Variants of an antibody Fv against a Rhodobacterales thioesterase domain-containing protein

Target sequence: MKDTAPTPPDDSWHPVEDGGFIHHVGPIWYRETEGHPQRIGFRAADHHRNLNGVVQGGMLMTLADRGLGRIARRCHGGNPVATVNFSYDFLGAARIGRFVEVRPRIVRETGSLIWMVGEILADGELIGRAHGIWKKLKRKPET

Starting Fv: VH: QVQLVQSGAEVKKPGSSVKVSCKASGGSIKYSTMHWVRQAPGQGLEWIGRIRFYSGSTNYNQKFKGRATITADKSTSTAYMELSSLRSEDTAVYYCARSVLRGDIETYYWGQGTLVTVSS VL: QIQLTQSPSSLSASVGDRVTITCSASSSIYDLYWYQQKPGKAPKAWIYYIKNLYSGVPSRFSGSGSGTDYTLTISSLQPEDFATYYCQQGDPYGTTFGGGTKVEIK

Folding the sequences together gives this model.
Amino acid sequence: MKDTAPTPPDDSWHPVEDGGFIHHVGPIWYRETEGHPQRIGFRAADHHRNLNGVVQGGMLMTLADRGLGRIARRCHGGNPVATVNFSYDFLGAARIGRFVEVRPRIVRETGSLIWMVGEILADGELIGRAHGIWKKLKRKPET
Amino acid sequence: QVQLVQSGAEVKKPGSSVKVSCKASGGSIKYSTMHWVRQAPGQGLEWIGRIRFYSGSTNYNQKFKGRATITADKSTSTAYMELSSLRSEDTAVYYCARSVLRGDIETYYWGQGTLVTVSS
Amino acid sequence: QIQLTQSPSSLSASVGDRVTITCSASSSIYDLYWYQQKPGKAPKAWIYYIKNLYSGVPSRFSGSGSGTDYTLTISSLQPEDFATYYCQQGDPYGTTFGGGTKVEIK
């Protein structure tokens, strides 16, 4: 009945070993997509549920911010970026047991800024869309 | 600190099999993929296949399908690659390589290599 | 299955020279990795996702490219940079390596 295992749809998805906030709300998974930016996702599980029994809206926003921001950081050679703007439109609920993924796309890159958009899907159904702007920061020296 | 330790060098006769082990230490492996890659003397790197620790799912280079078998034991954090029907062309250093995505950085950790010599 | 062709297969250069290595894919790819290998040693991860340097990799190394054509550049070659460099395409289902480029320092 309930799928409590946080498994991806197939073995093209890899788990992300993440710390901090993502560790507490994960696991999340990533998938390289031939000819397209890398996608990330998660299996909606009991710990993601809001008071209405569906995925907490903040978790959907968290996934989208992480997925778009990850691609923005790649544009900057893996160096730090900062979120300047992030917006998310909630188009549908994500039910527990579905696999939620972000499909990011680069809109524009300049010397200092990166514009991103993305679609959020649950088992292939569009449930959200996001857009944002990231600022390129200087590389931090390693200690 | 992630480390990979492979089994020792082997000398094999044509037609036999070899099984190389690769033990991971220094962290959880459940988020890892173990690749097997070989390098013949003076040659480049050749991917054999990989196994995902969390699921046990494998995928192989078509060249080695039918001869290579990759397995893993999560309880010992060890992956194995067995290559059967050995020929002299299989003489190579065999590497395991662990890939894991930590935050935004995909990292590959390589074992020390295992020399397999196939001679009559 | 995507094939990666590296060129040149080898080169000799002097300390301080700018060195460029190319990697061409048989079809469009999104992600490309670079490895450095010294004689008798296992390869080391050098560059991920086309242009991102791994920790400890000197800033004289850079990566670039898109579609089918990718490069690794060493802006000012140093004695410790002599090695063989390999490109690798990403892994949703499987991966491939380029044939390698041996860099020798005069």
């Amino acid at each position: 009945m309930k799928d409590t295992a946080p498994t991806p749809p197939d073995d093209s998805w890899h788990p992300v070993e993440d710390g901090g906030f993502i560790h507490h709300v994960g696991p999340i998974w990533y998938r390289e997509t031939e000819g397209h930016p890398q996608r990330i996702g998660f299996r909606a599980a009991d710990h993601h549920r809001n008071l209405n029994g569906v995925v907490q809206g903040g978790m959907l926003m968290t996934l989208a911010d992480r997925g778009l921001g990850r691609i923005a950081r790649r544009c900057h050679g893996g160096n730090p970026v900062a979120t300047v703007n992030f917006s998310y439109d909630f188009l549908g609920a994500a039910r527990i047991g579905r696999f939620v993924e972000v499909r990011p796309r680069i809109v524009r890159e300049t010397g200092s800024l990166i514009w991103m958009v993305g679609e959020i899907l649950a088992d292939g159904e569009l449930i959200g869309r996001a857009h944002g702007i990231w600022k390129k920061l200087k590389r931090k020296p390693e200690t | 600190q992630v480390q990979l330790v492979q089994s020792g060098a082997e000398v094999k006769k044509p037609g036999s099999s070899v099984k190389v082990s690769c033990k991971a230490s220094g962290g959880s492996i459940k988020y890892s993929t173990m690749h097997w890659v070989r390098q013949a003397p003076g040659q480049g790197l050749e991917w054999i296949g990989r196994i995902r620790f969390y699921s046990g799912s494998t995928n192989y280079n078509q060249k080695f399908k039918g001869r290579a078998t990759i397995t893993a034991d999560k309880s010992t954090s060890t992956a194995y690659m067995e290559l059967s029907s050995l020929r002299s062309e299989d003489t190579a250093v065999y590497y395991c390589a662990r890939s894991v995505l930590r935050g935004d950085i995909e990292t590959y950790y390589w074992g020390q290599g295992t020399l397999v010599t196939v001679s009559s | 299955q995507i094939q990666l062709t590296q060129s040149p297969s080898s080169l000799s250069a002097s300390v301080g020279d700018r060195v460029t290595i190319t990697c061409s894919a048989s079809s469009s790819i999104y992600d490309l990795y670079w490895y450095q290998q010294k004689p008798g040693k296992a390869p080391k991860a050098w560059i991920y996702y086309i242009k991102n340097l791994y920790s400890g990799v000197p800033s004289r190394f850079s990566g670039s490219g898109s579609g089918t054509d990718y490069t690794l550049t060493i802006s000012s070659l140093q004695p410790e940079d002599f090695a063989t460099y390999y490109c690798q395409q990403g892994d949703p289902y499987g991966t491939t390596f380029g044939g390698g480029t041996k860099v020798e320092i005069k």

Numbering is sequential along each chain. Binder residues are marked HC (heavy chain) or LC (light chain), and unmarked residues belong to the target. Every structure and binding verdict here comes from computation, with no experiment behind it.

The site combines a loop running from D11 to D18, strand residues W29 to R31, a loop from E32 to P37, and a basic helix bearing R66, R70, R73 and R74, which leads into G77 and G78. The heavy chain meets the first loop, the light chain covers the second, and they share the helix. Each variant is compared with its parent, the best design so far.

Problem 1. HC R52 hydrogen-bonds to H14 and the D11 backbone, while HC D104 forms salt bridges with R66 and R70. HC E106 hydrogen-bonds to Y30, and LC N52 to the G78 backbone. What follows from HC R52H, HC D104W, HC E106N and LC N52E together?

Solution. Computed binding drops sharply, with no reliable pose. Tryptophan cannot replace the aspartate's salt bridges, but any of the four changes could contribute.

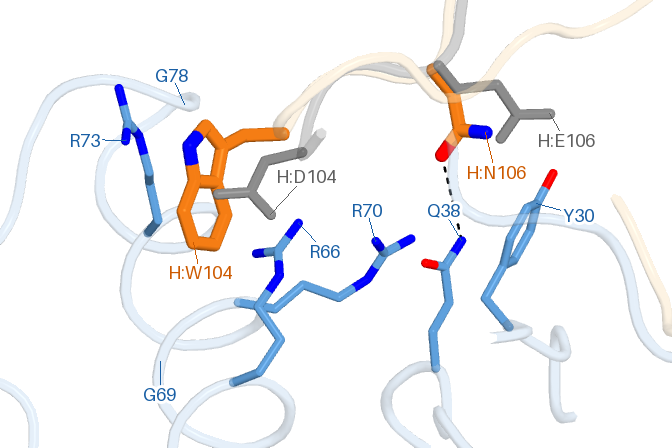
HC D104W and HC E106N near Y30, R66 and R70, with old side chains gray, new ones orange and target residues blue. Throughout, dashed lines are the polar contacts of just the one model drawn; the description keeps to bonds found in a majority of the models.

Problem 2. The backbone of HC G103, in CDR-H3, hydrogen-bonds to R70 and the E17 backbone. How does HC G103Y fare?

Solution. It is a poorer predicted binder. Its backbone bonds to D18 instead, and LC K51 loses its bond to C75 and its contact with G77. Accommodating the large ring probably displaces the loop.

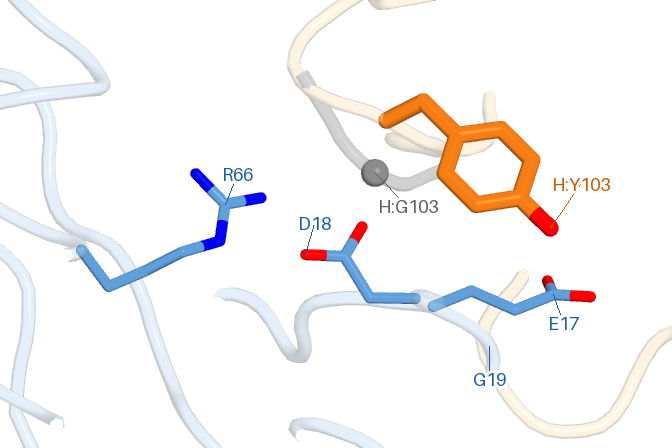
HC G103Y with E17, D18 and R66.

Problem 3. LC Y49, in CDR-L2, hydrogen-bonds to R70 and rests against R74. What does LC Y49R do?

Solution. The variant comes out far behind in the prediction and cannot be placed with confidence. A positive charge facing two arginines is likely to be repelled.

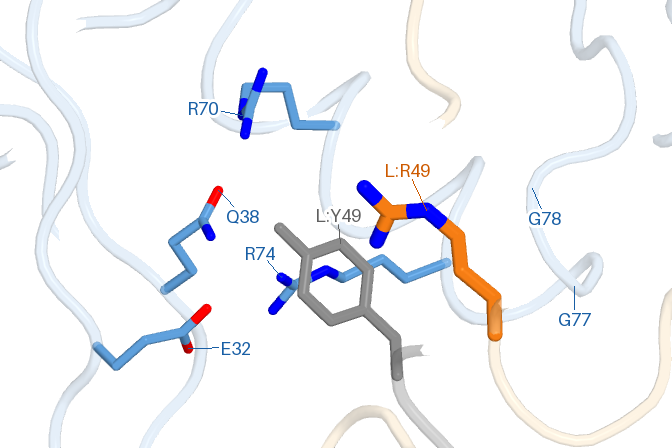
LC Y49R with E32, R70 and R74.

Problem 4. LC D91, in CDR-L3, hydrogen-bonds to E32 through its backbone. What if LC D91E accompanies LC Y49R, which replaces the tyrosine beside R70 and R74?

Solution. This is expected to be a much weaker binder, and its pose is uncertain. The longer acid fails to offset the arginine, which was harmful alone.

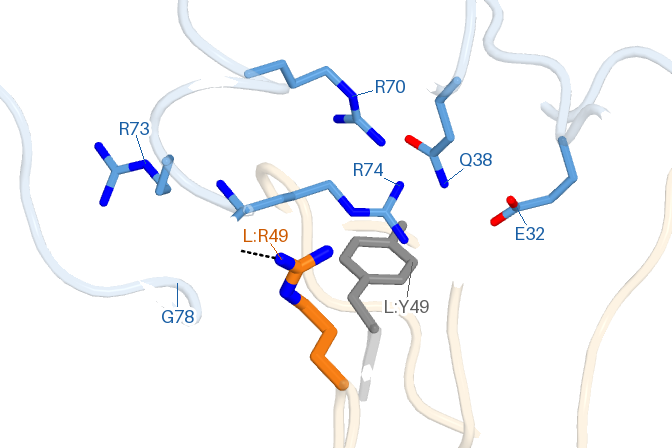
LC Y49R with R70, R73 and R74.

Problem 5. LC D31 forms a salt bridge with R74 but lies near the like-charged E32, the partner of the LC D91 backbone. How do LC D31S and LC D91N perform?

Solution. Computed binding is about level, and the parent stays. LC S31 has no lasting contact, while LC N91 hydrogen-bonds to E34. Reduced repulsion and new bonds may balance the lost salt bridge.

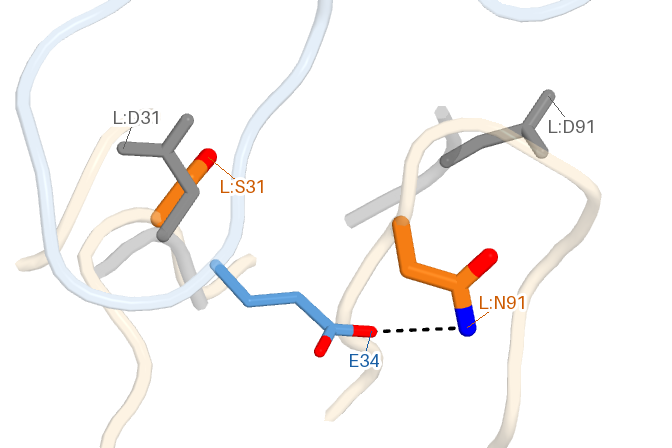
LC D91N and LC D31S with E34, the old binder overlaid on the new pose.

Problem 6. Framework residue LC Y48 grazes G78, and the LC D91 backbone bonds to E32. What happens with LC Y48N and LC D91Y?

Solution. The pair is less likely to bind, by the model. With no dependable pose, contacts cannot show which change is responsible.

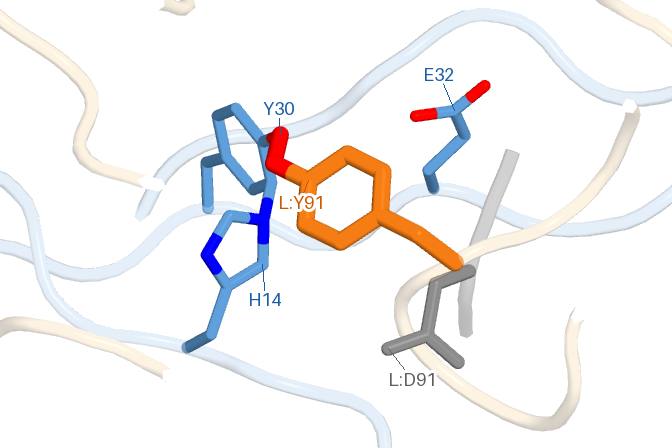
LC D91Y with H14, Y30 and E32.

Problem 7. HC R52, in CDR-H2, both touches and hydrogen-bonds to D11 and H14. What does HC R52H do alone?

Solution. Computed binding falls steeply, leaving no trustworthy pose. Histidine is shorter and mostly neutral, so it probably cannot engage this acidic loop as arginine does.

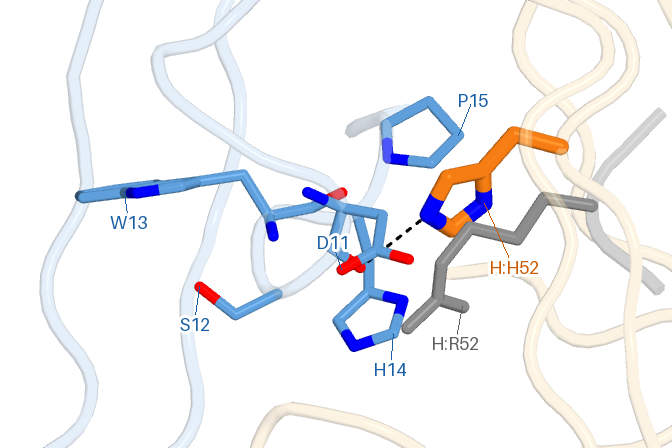
HC R52H with the loop from D11 to P15.

Problem 8. HC L101 lies against V16 and Y30 and pairs backbones with E17, while the LC D91 backbone bonds to E32. How do HC L101F and LC D91N compare?

Solution. The variant is a better predicted binder and becomes the parent. HC F101 keeps the leucine's contacts and adds H14 and Q38, whereas LC N91 only skims E32 to E34. The ring may fill the space more fully, though neither change is tested alone.

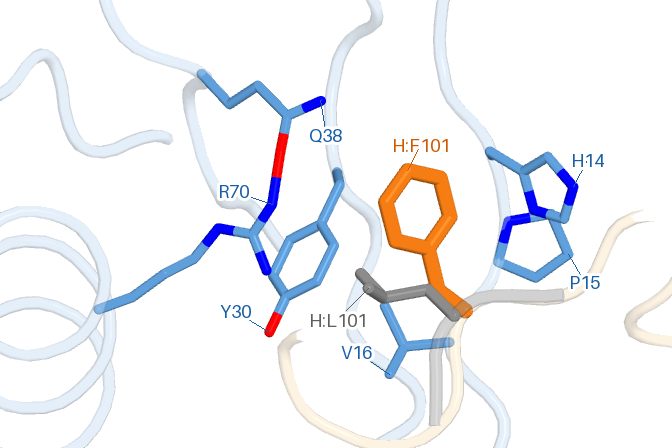
HC L101F with H14, V16, Y30 and Q38.

Problem 9. In this parent, HC R52 bonds to the D11 backbone and forms a salt bridge with E32. What follows from HC R52N?

Solution. A far weaker binder is expected. The asparagine merely touches P15, and HC R50 loses its salt bridge with D11. A small polar group apparently cannot stand in for arginine's reach and charge.

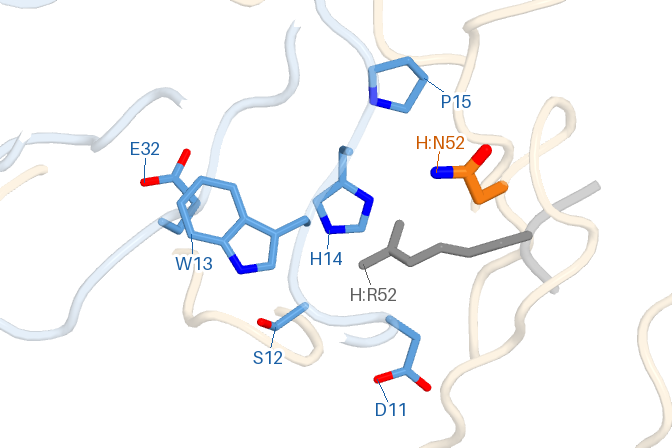
HC R52N with D11, H14, P15 and E32.

Problem 10. HC R52 links D11 and E32, HC Y54 rests on P15 and W29 and bonds to the W13 backbone, and HC S57 bonds to D11. LC N91 brushes E32 to E34. What about HC R52Y, HC Y54M, HC S57Y and LC N91R?

Solution. By the model, this variant is much less likely to bind, and its placement is unresolved. Losing HC R52 may suffice, so the other changes cannot be judged.

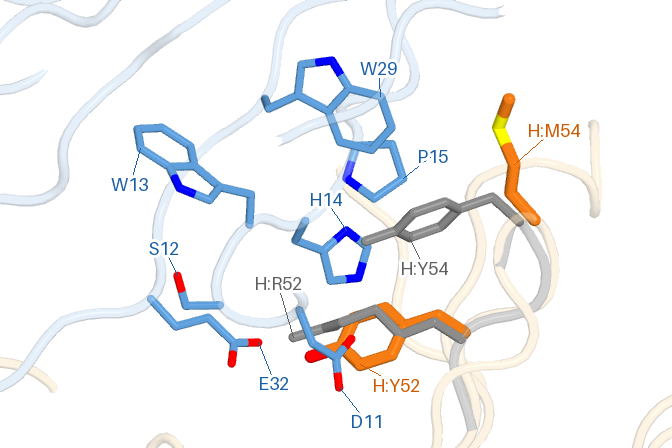
HC R52Y and HC Y54M with D11, P15 and W29, the variant overlaid on the earlier pose.

Problem 11. With HC F101 and LC N91 present, HC R52 spans D11 and E32. How does HC R52H fare in this setting?

Solution. Again it lands far behind in the prediction, without a credible pose. The preference for arginine holds in both backgrounds.

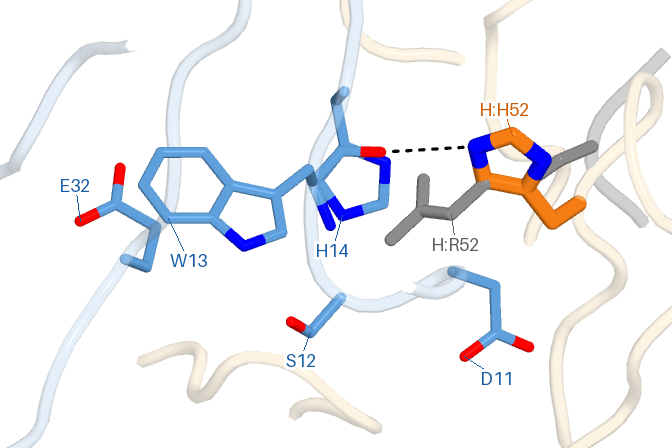
HC R52H with D11, H14 and E32.

Problem 12. LC S28 and LC I29, in CDR-L1, make only glancing contact with G35. What do LC S28G and LC I29M do?

Solution. They give a much poorer predicted binder with no settled pose. The contacts do not explain this. Added flexibility or altered internal packing might disturb the loop.

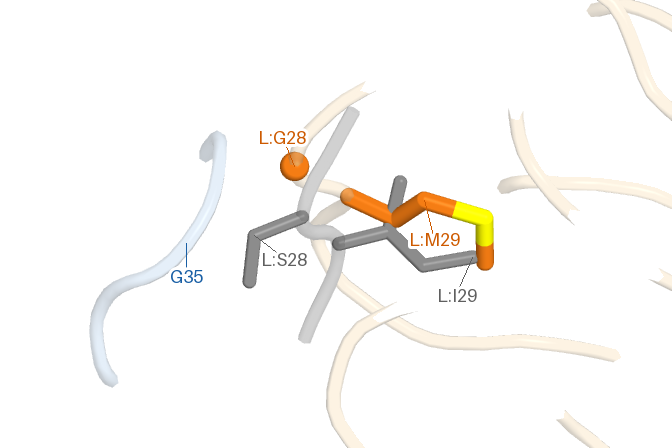
LC S28G and LC I29M with G35, the variant overlaid on the earlier pose.

Problem 13. LC N52 touches G77 and hydrogen-bonds to the G78 backbone. What is the effect of LC N52H?

Solution. Computed binding goes up, and the change is carried forward. Histidine stays against G77 and bonds to the C75 backbone, while HC I105 gains contact with G77. The ring plausibly suits the exposed backbone at the helix end, offering both a flat face and a polar edge.

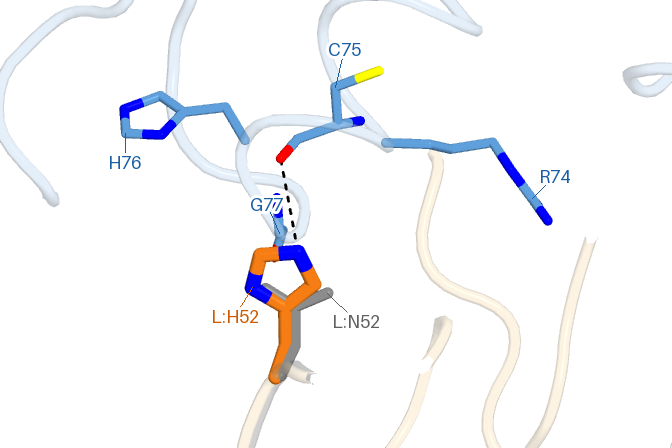
LC N52H with R74 to G77, the old binder overlaid on the new pose.

Problem 14. LC I29 now has no persistent target contact, and LC H52 engages C75 and G77. How do LC I29V and LC H52S perform?

Solution. The prediction puts them far behind the parent. The pose shifts, and serine touches G77 without bonding to C75. That loss may matter, but so may altered packing around LC V29.

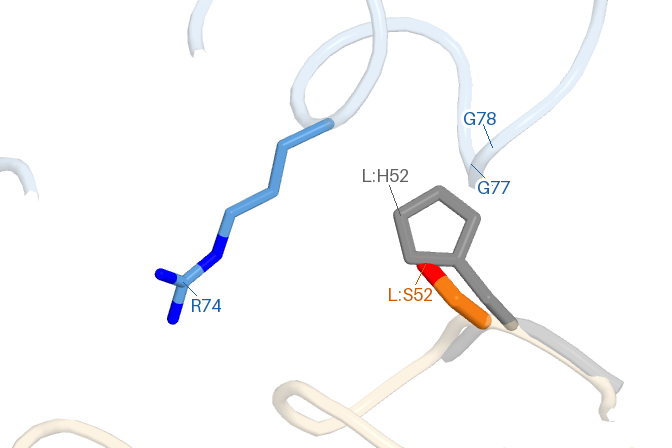
LC H52S with R74, G77 and G78, the old binder overlaid on the new pose.

Problem 15. In this parent, LC Y49 simply leans on R74. What does LC Y49F do?

Solution. Predicted binding is essentially unchanged, so tyrosine stays. Phenylalanine contacts R74 and C75, suggesting that the ring is enough here without its hydroxyl.

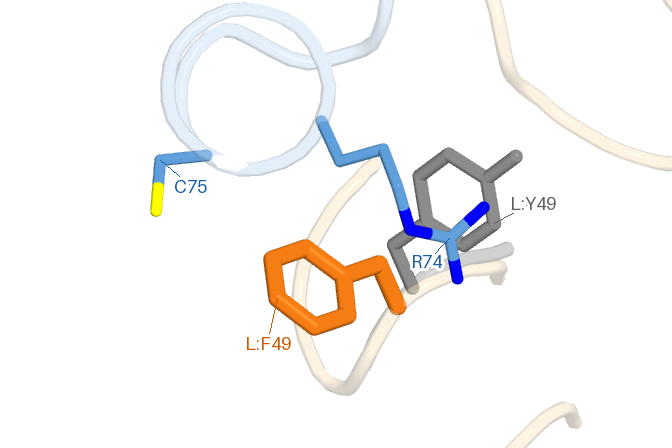
LC Y49F with R74 and C75.

Problem 16. HC Y31 covers P15 to E17, and HC F101 now touches H14, V16 and R70. HC G103 has no stable contact, and HC E106 sits near the like-charged E32. What comes of HC Y31S, HC F101E, HC G103N and HC E106L?

Solution. The variant comes out ahead in the prediction and becomes the parent. HC E101 touches Y30 and forms a salt bridge with R70, and HC L106 rests against E32. HC S31 still touches E17, which gains a hydrogen bond from HC S28, while HC N103 grazes R73 and G78. Better charge matching is a plausible reason, but no single change can take the credit.

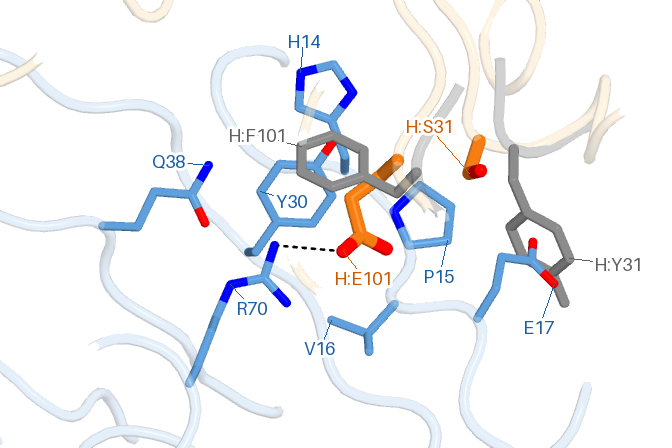
HC F101E and HC Y31S with E17, Y30 and R70.

This last variant is the best overall, a far better predicted binder than the start, with a confidently modelled interface. Relative to the start, it carries HC Y31S, HC L101E, HC G103N, HC E106L, LC N52H and LC D91N.

Final Fv: VH: QVQLVQSGAEVKKPGSSVKVSCKASGGSIKSSTMHWVRQAPGQGLEWIGRIRFYSGSTNYNQKFKGRATITADKSTSTAYMELSSLRSEDTAVYYCARSVERNDILTYYWGQGTLVTVSS VL: QIQLTQSPSSLSASVGDRVTITCSASSSIYDLYWYQQKPGKAPKAWIYYIKHLYSGVPSRFSGSGSGTDYTLTISSLQPEDFATYYCQQGNPYGTTFGGGTKVEIK

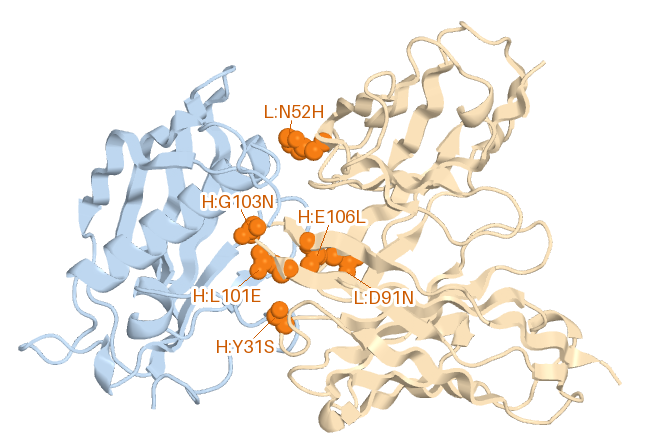
The final complex, with the target pale blue, the binder pale orange and side chains that differ from the start as orange spheres.

The predictions most clearly favor arginine at HC 52 to reach D11 and H14, histidine at LC 52 for the backbone at the helix end, and an aromatic ring at LC 49 against R74. Single changes support all three. On less direct evidence, they favor acids facing the basic helix, with HC E101 at R70 and HC D104 at R66, R70 and R73, and an uncharged residue at HC 106 beside E32. HC Y54 and LC Y30 supply aromatic packing against P15 and P37, respectively.

The predictions argue against replacing HC R52, placing a positive charge at LC 49 or putting a bulky ring at HC 103. They also suggest caution around LC I29: it hardly meets the target, yet both paired variants that alter it are much poorer predicted binders.